Q: What surface does this nanobody cover on its target, the UPF0102 protein H0V37_12495 from the Terrabacteria group?

The target is: MATARPSTDFGRHGEDLARTFLESLGYGFIARNWHCRAGEIDLIMRDGTEIVFVEVKTRHGERAGRAEDAVSRSKSRKLLAAGEWYIMKHPENHDVIWRCDLVAITVSPGRRPDIAHFVNAIVTG

The starting nanobody is: QLQLVESGGGLVQAGGSMRLSCAASRNTALMVVGWHRQAPGKQRELVAKIFEELTDYADSVKGRFTISRDNTKNTVYLQMNSLKVEDTAVYYCAARKPNSQWSYWGQGTQVTVSS

Here is the predicted structure of the unmutated complex.
């Protein structure tokens, strides 16, 4: 992105790391940066027969667990609504089981990224 | 907390039309609302659902049934046209949050289609 702000470039790097990590676990890639009226989804992946909507959080120099503290009730509701919207717009996914995961990434200079994956971490309720 | 009350069922001749109503005790705009039906001796099946402006239908009713929502009345409708004897069932209104089980159910309304 020629004119991207640092946080936008950093976030995209984090999304790339999250995708590569999930692919190494055997997940398949479907889409990224998917938008609808209800919200947006950072990554859409497939874990076997399940569709996984992934929220990616990236932080500089912080311990891994701190990134997860930023997922608000409002953001959780928007991600779940966007997931429902995606499924309804793609009729081939009737009756598919789906979930929302969190991938939290901490990037520090001179160190490998620390990646934490929280399966089904974003739920109604 | 959320209560759903169905109305509009009854006896109708094959080829006829009928509209079911599902009145909700609270706003359901952020919920998926659906109509299910259960015919004698069969498993309950989802017939139609609505979320925001998006709708979806079972193959057996596409083109004949229409689900719609009136948010000013907290009511969801099922317009059933070109009715067939095989549409005979108890019809249930249900609601759920995104990515949740159907957790709010009405009492059901009987629809009987005679030939």
């Amino acid at each position: 992105m020629a004119t991207a702000r640092p946080s936008t470039d950093f976030g995209r790097h984090g999304e790339d790391l999250a995708r590569t990590f999930l692919e190494s676990l055997g997940y398949g890639f479907i889409a990224r940066n998917w938008h609808c009226r209800a919200g947006e989804i950072d990554l859409i992946m497939r874990d076997g027969t399940e569709i996984v909507f992934v929220e990616v959080k990236t932080r500089h120099g912080e311990r891994a667990g701190r990134a997860e503290d930023a997922v608000s009730r409002s953001k959780s509701r928007k991600l779940l609504a966007a997931g429902e919207w995606y499924i309804m717009k793609h009729p081939e996914n009737h009756d598919v089981i789906w979930r929302c995961d969190l991938v939290a990434i901490t990037v520090s200079p001179g160190r490998r990224p620390d990646i934490a994956h929280f399966v089904n971490a974003i739920v109604t309720g | 907390q959320l209560q759903l009350v169905e109305s509009g069922g009854g006896l109708v001749q094959a080829g006829g039309s009928m509209r079911l109503s599902c009145a909700a005790s609270r706003n359901t705009a952020l919920m998926v609302v659906g109509w299910h039906r259960q015919a004698p001796g069969k498993q309950r099946e989802l017939v139609a659902k609505i979320f925001e402006e998006l709708t979806d239908y079972a193959d057996s009713v596409k083109g004949r049934f229409t689900i719609s929502r009136d948010n000013t009345k907290n009511t969801v409708y099922l317009q059933m046209n070109s009715l067939k004897v095989e549409d005979t069932a108890v019809y249930y209104c249900a609601a759920r949050k995104p990515n949740s089980q159907w957790s709010y159910w009405g009492q059901g309304t009987q629809v009987t289609v005679s030939s």

A: Mainly a helix bearing A81, E84, W85 and M88, along with nearby R37, H94, W98 and T124. All structures and binding outcomes here are predicted, not measured. Each variant is built on the best design so far, called the reference, and compared with it.

Q: In the binder's CDR3, N99 hydrogen-bonds to target E84 and W98. What does N99→D do?

A: It is predicted to weaken binding. D99 touches target L80 and W98 and bonds to T124, but the original hydrogen bonds vanish. A negative charge probably sits poorly beside E84.

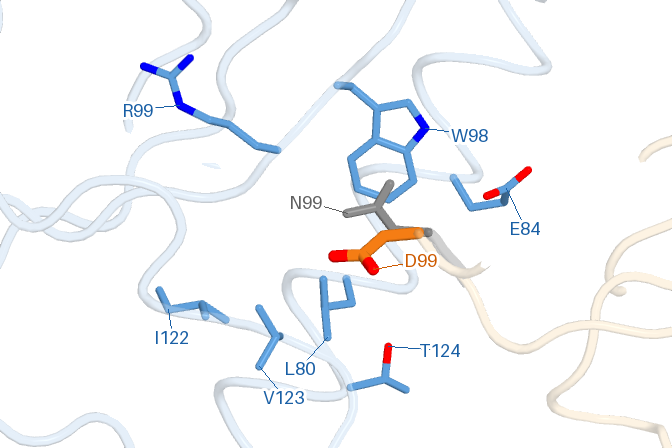
N99→D near target L80, E84, W98 and T124, with the old side chain gray, the new one orange and target residues blue. Each close-up shows one of several predicted models, with close polar atoms joined by dashes; some don't hold up in repeat predictions, and the text doesn't count them.

Q: Binder E53 forms a salt bridge with target R37 and touches W85, while binder P98 rests against L80, A81 and E84. What about E53→V with P98→H?

A: The pair comes out behind in the prediction. H98 keeps those neighbors and bonds to E84, but lacks proline's backbone bond to target T124; V53 retains only W85. Losing that bond or the salt bridge could be responsible.

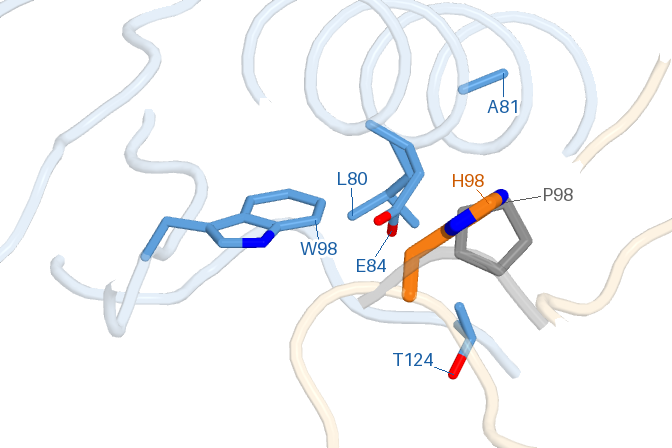
P98→H among target L80, A81, E84 and W98.

Q: Binder D56 hydrogen-bonds to target H94, and binder R96 pairs with E84. How do D56→N and R96→Q fare?

A: Predicted binding is about the same, so the reference stays. Q96 loses the salt bridge, while N56 bonds to H94 and the target backbone at I87 and M88, which may compensate.

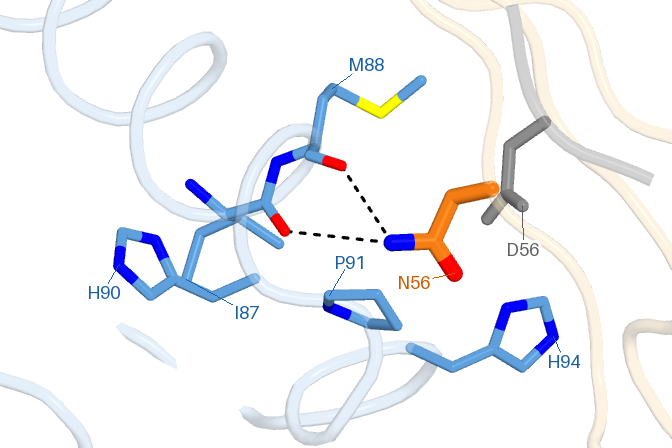
D56→N beside target I87, M88 and H94.

Q: In CDR2, F51 lies against target A81, E84 and M88, on the same helix that binder P98 touches. And F51→D with P98→F?

A: This is predicted to impair binding severely, and no reliable pose emerges. Acid near E84, or a bulky ring replacing proline, might disrupt the fit.

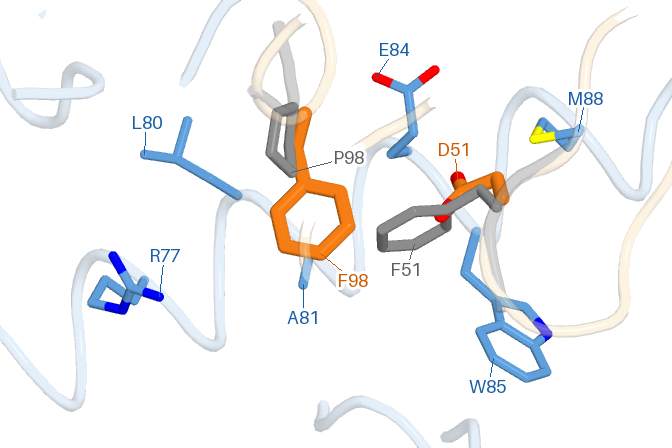
F51→D and P98→F overlaid on the reference pose, near target A81, E84 and M88.

Q: Binder L54 touches target W85, M88 and K89. What follows from L54→K?

A: Weaker predicted binding. Lysine keeps those partners, but binder E52 loses its salt bridge to target R37. A positive charge may also suit this greasy patch beside K89 poorly.

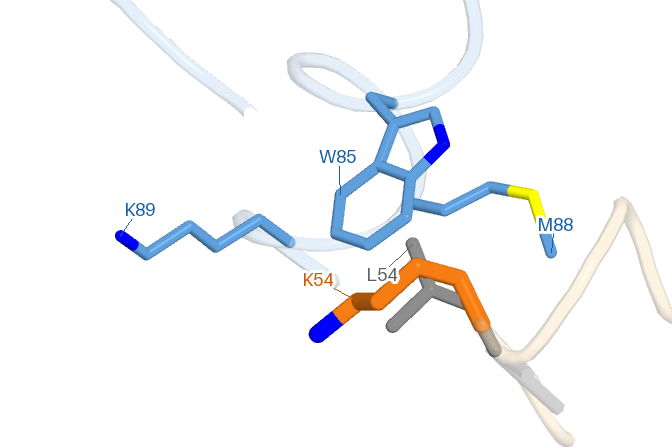
L54→K against target W85, M88 and K89.

Q: Suppose that same leucine changes by L54→G, together with L30→R in CDR1, where L30 has no stable partner?

A: The variant falls far behind in the prediction and cannot be placed with confidence. Stripping away the side chain that covers W85 and M88 is a plausible cause, though R30 may contribute.

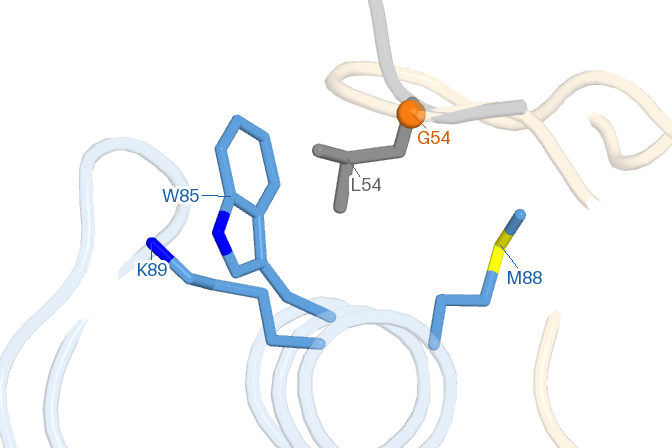
L54→G overlaid on the reference pose, by target W85, M88 and K89.

Q: What about L30→W at that unengaged position, with N99→G removing the side chain beside target W98?

A: Together they are predicted to strengthen binding, and this becomes the reference. W30 finds no lasting contact, G99 keeps the backbone bond to E84, and binder L46 now meets target H94 and D95. The contacts do not clearly explain the gain or single out either mutation.

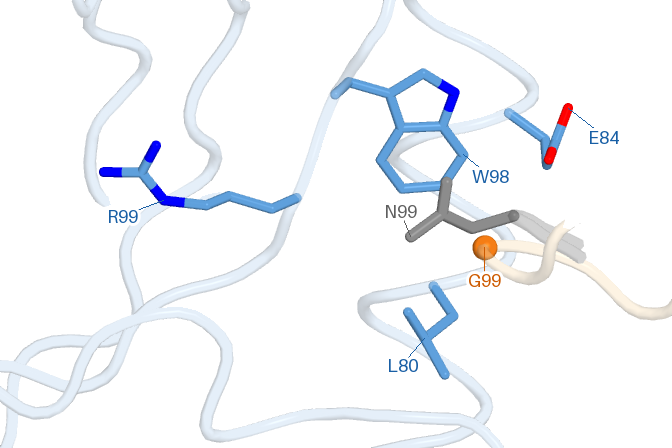
N99→G near target L80, E84 and W98.

Q: Binder Y57 now bonds through its backbone to target H94, which binder A58 also touches. What do Y57→E and A58→M do?

A: They leave predicted binding essentially unchanged and are not kept. M58 still meets H94, while E57 and binder L46 let go, suggesting that this edge is tolerant.

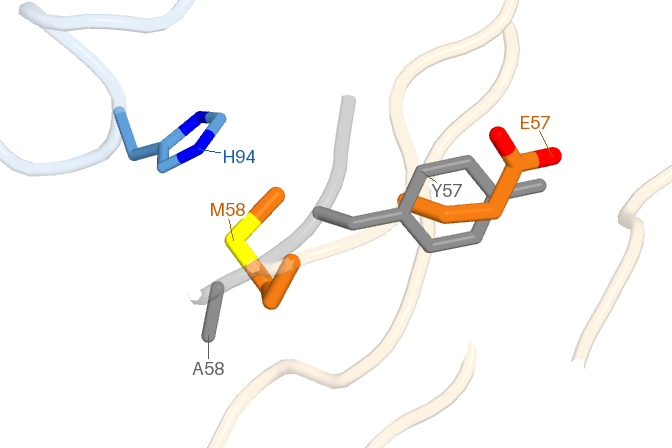
Y57→E and A58→M beside target H94.

Q: Binder R96 has its salt bridge to target E84. How does R96→K compare?

A: It comes out behind in the prediction. The bridge survives, though binder A58 leaves target H94. Arginine's broader charged group may fit better, but the contacts say little.

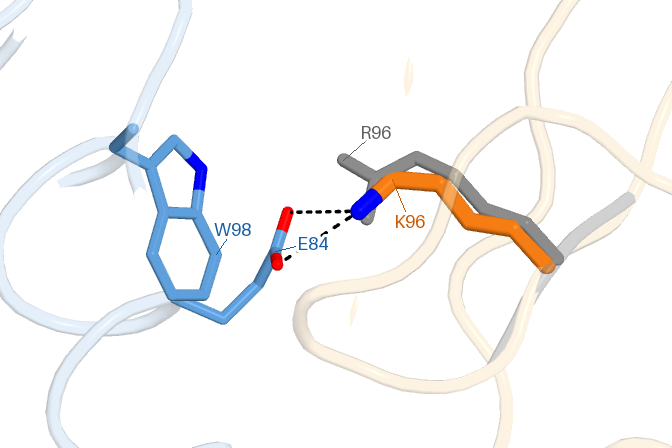
R96→K near target E84 and W98.

Q: And D56→A, at the binder aspartate that bonds to target H94?

A: The prediction hardly moves, and the reference stands. A56 touches target M88 instead, so the hydrogen bond looks dispensable.

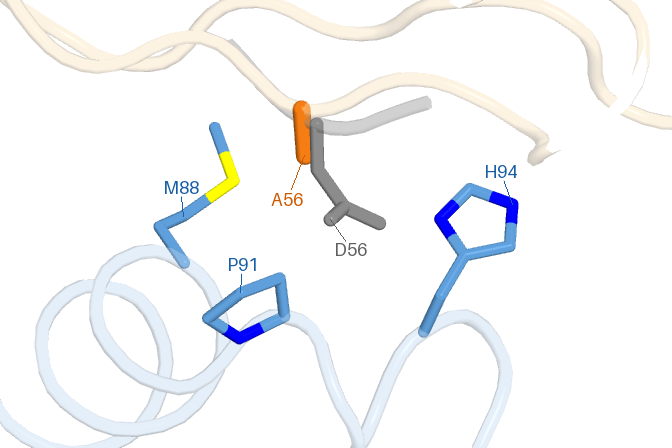
D56→A near target M88, P91 and H94.

Q: What if D56→Y replaces that aspartate, along with G99→N, where glycine has only its backbone bond to target E84?

A: They finish about level in the prediction, and neither is retained. Y56 lies against target M88, P91 and H94, and N99 regains target W98. Binder L46 loses its contacts, perhaps offsetting those additions.

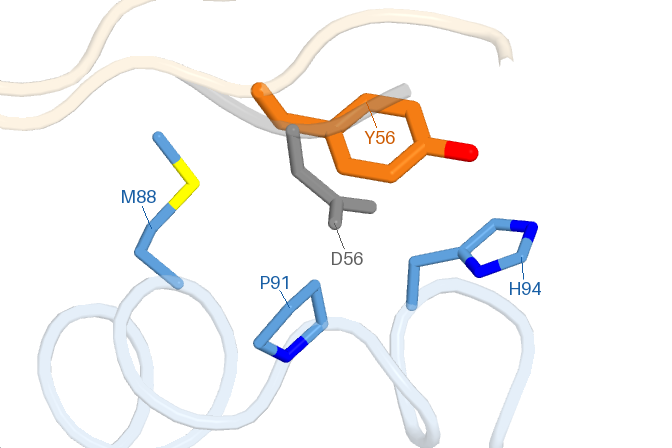
D56→Y among target M88, P91 and H94.

Q: Binder F51 currently covers target A81, E84 and W85, and G99 still bonds to E84. What happens with F51→G and G99→K?

A: Binding is predicted to weaken sharply, with no dependable pose. Removing the ring may leave a gap, and lysine may crowd the target; the effects cannot be separated.

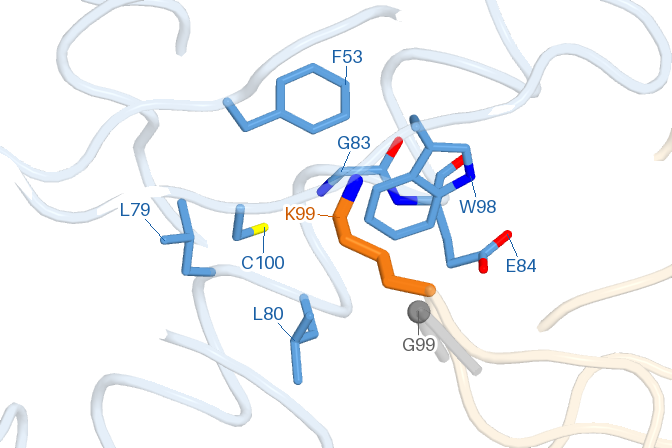
G99→K overlaid on the reference pose, near target L80, E84 and W98.

Q: Binder E53 meets target R37 and W85, and binder S100 hydrogen-bonds to T124. How about E53→T with S100→G?

A: There is no appreciable predicted change, so the reference holds. T53 only grazes W85, and G100 only brushes T124. Neither the salt bridge nor the serine's bond seems essential.

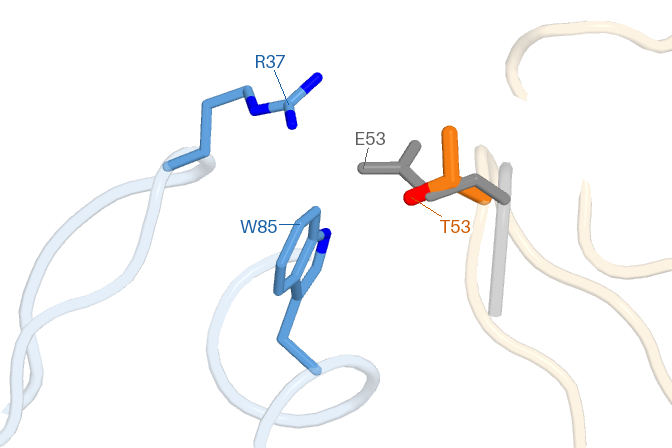
E53→T beside target R37 and W85.

Q: And E53→W at that same site, with V32→L, where the binder's valine touches target E84?

A: This variant is predicted to impair binding. L32 still touches E84 and W53 rests on W85, but the R37 bridge and binder L46's contacts disappear. Since the threonine variant tolerates losing that bridge, added bulk may be the problem.

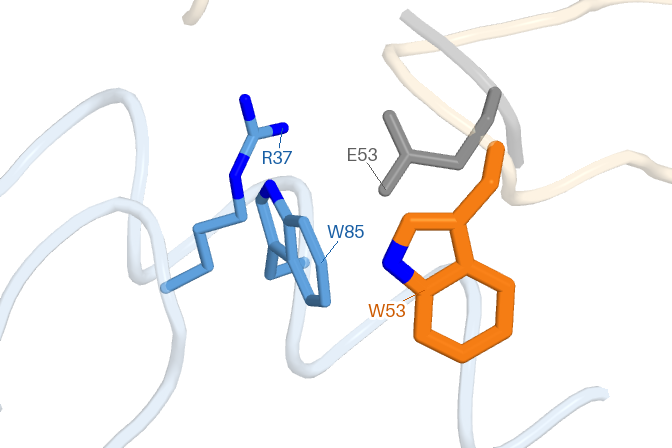
E53→W beside target R37 and W85.

Q: In CDR2, E52 touches and hydrogen-bonds to target W85. What does E52→W do?

A: It comes out ahead in the prediction and becomes the reference. W52 spreads across target R37, A38 and W85, and binder W30 now reaches A38, R77 and K78, although binder L46 disengages. The large ring probably covers this patch better and helps seat W30.

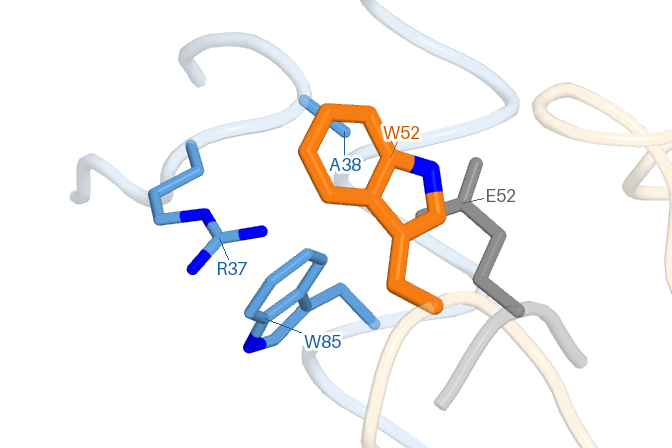
E52→W against target R37, A38 and W85.

Q: From there, what about G99→N with S100→G, whose old residues bond to target E84 and T124 respectively?

A: The pair is predicted to improve binding, and both are carried forward. N99 keeps the E84 bond and adds packing and hydrogen bonds with target W98, while G100 scarcely reaches T124. Glycine may give the loop freedom to settle asparagine, but neither mutation is tested alone.

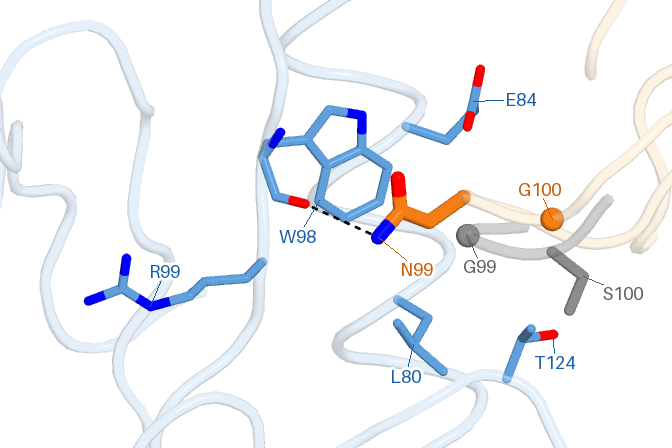
G99→N and S100→G near target E84, W98 and T124.

Q: Binder W30 now lies against target A38, R77, K78 and A81, and binder W52 against R37, A38 and W85. How do W30→N and W52→E fare?

A: They are predicted to weaken binding. N30 has no stable partner and E52 holds only W85, so lost aromatic packing is the likely cause.

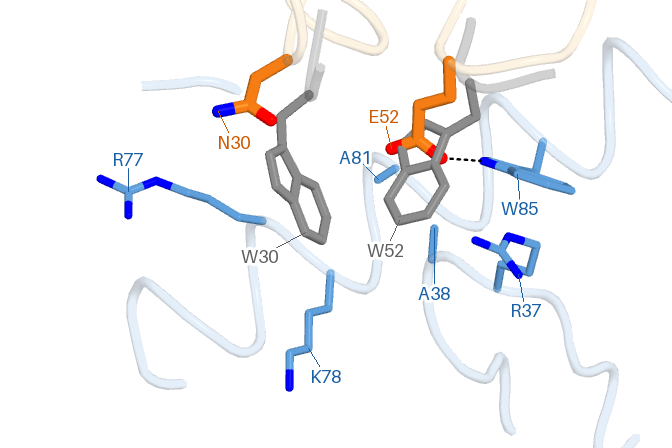
W30→N and W52→E near target R37, A38, R77, K78 and W85.

Q: Which design is best overall?

A: The one carrying L30→W, E52→W and S100→G, with N99 restored. It comes out far ahead of the start in the prediction, with a confidently modelled interface.

Its sequence is: QLQLVESGGGLVQAGGSMRLSCAASRNTAWMVVGWHRQAPGKQRELVAKIFWELTDYADSVKGRFTISRDNTKNTVYLQMNSLKVEDTAVYYCAARKPNGQWSYWGQGTQVTVSS

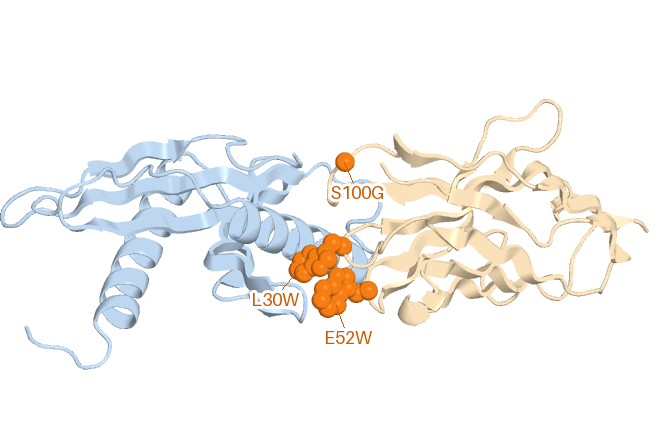
The final complex, with the target pale blue, the binder pale orange and side chains that differ from the start as orange spheres.

Q: What does this target want from a binder?

A: The predictions favor broad nonpolar cover over the helix and neighboring loop: binder F51 and L54 around target W85 and M88, P98 against L80 and A81, and tryptophans at binder positions 30 and 52 reaching toward A38. They also favor arginine over lysine at 96 to pair with target E84, and asparagine at 99, followed by glycine, to engage target W98.

Binder positions 56 to 58 appear forgiving. The changes to avoid are those seen in variants that fall behind: charge at 51, 54 or 99, glycine at 51 or 54, and larger side chains at 32, 53 or 98. Of these, only L54→K and N99→D are tested alone, so the other warnings are less certain.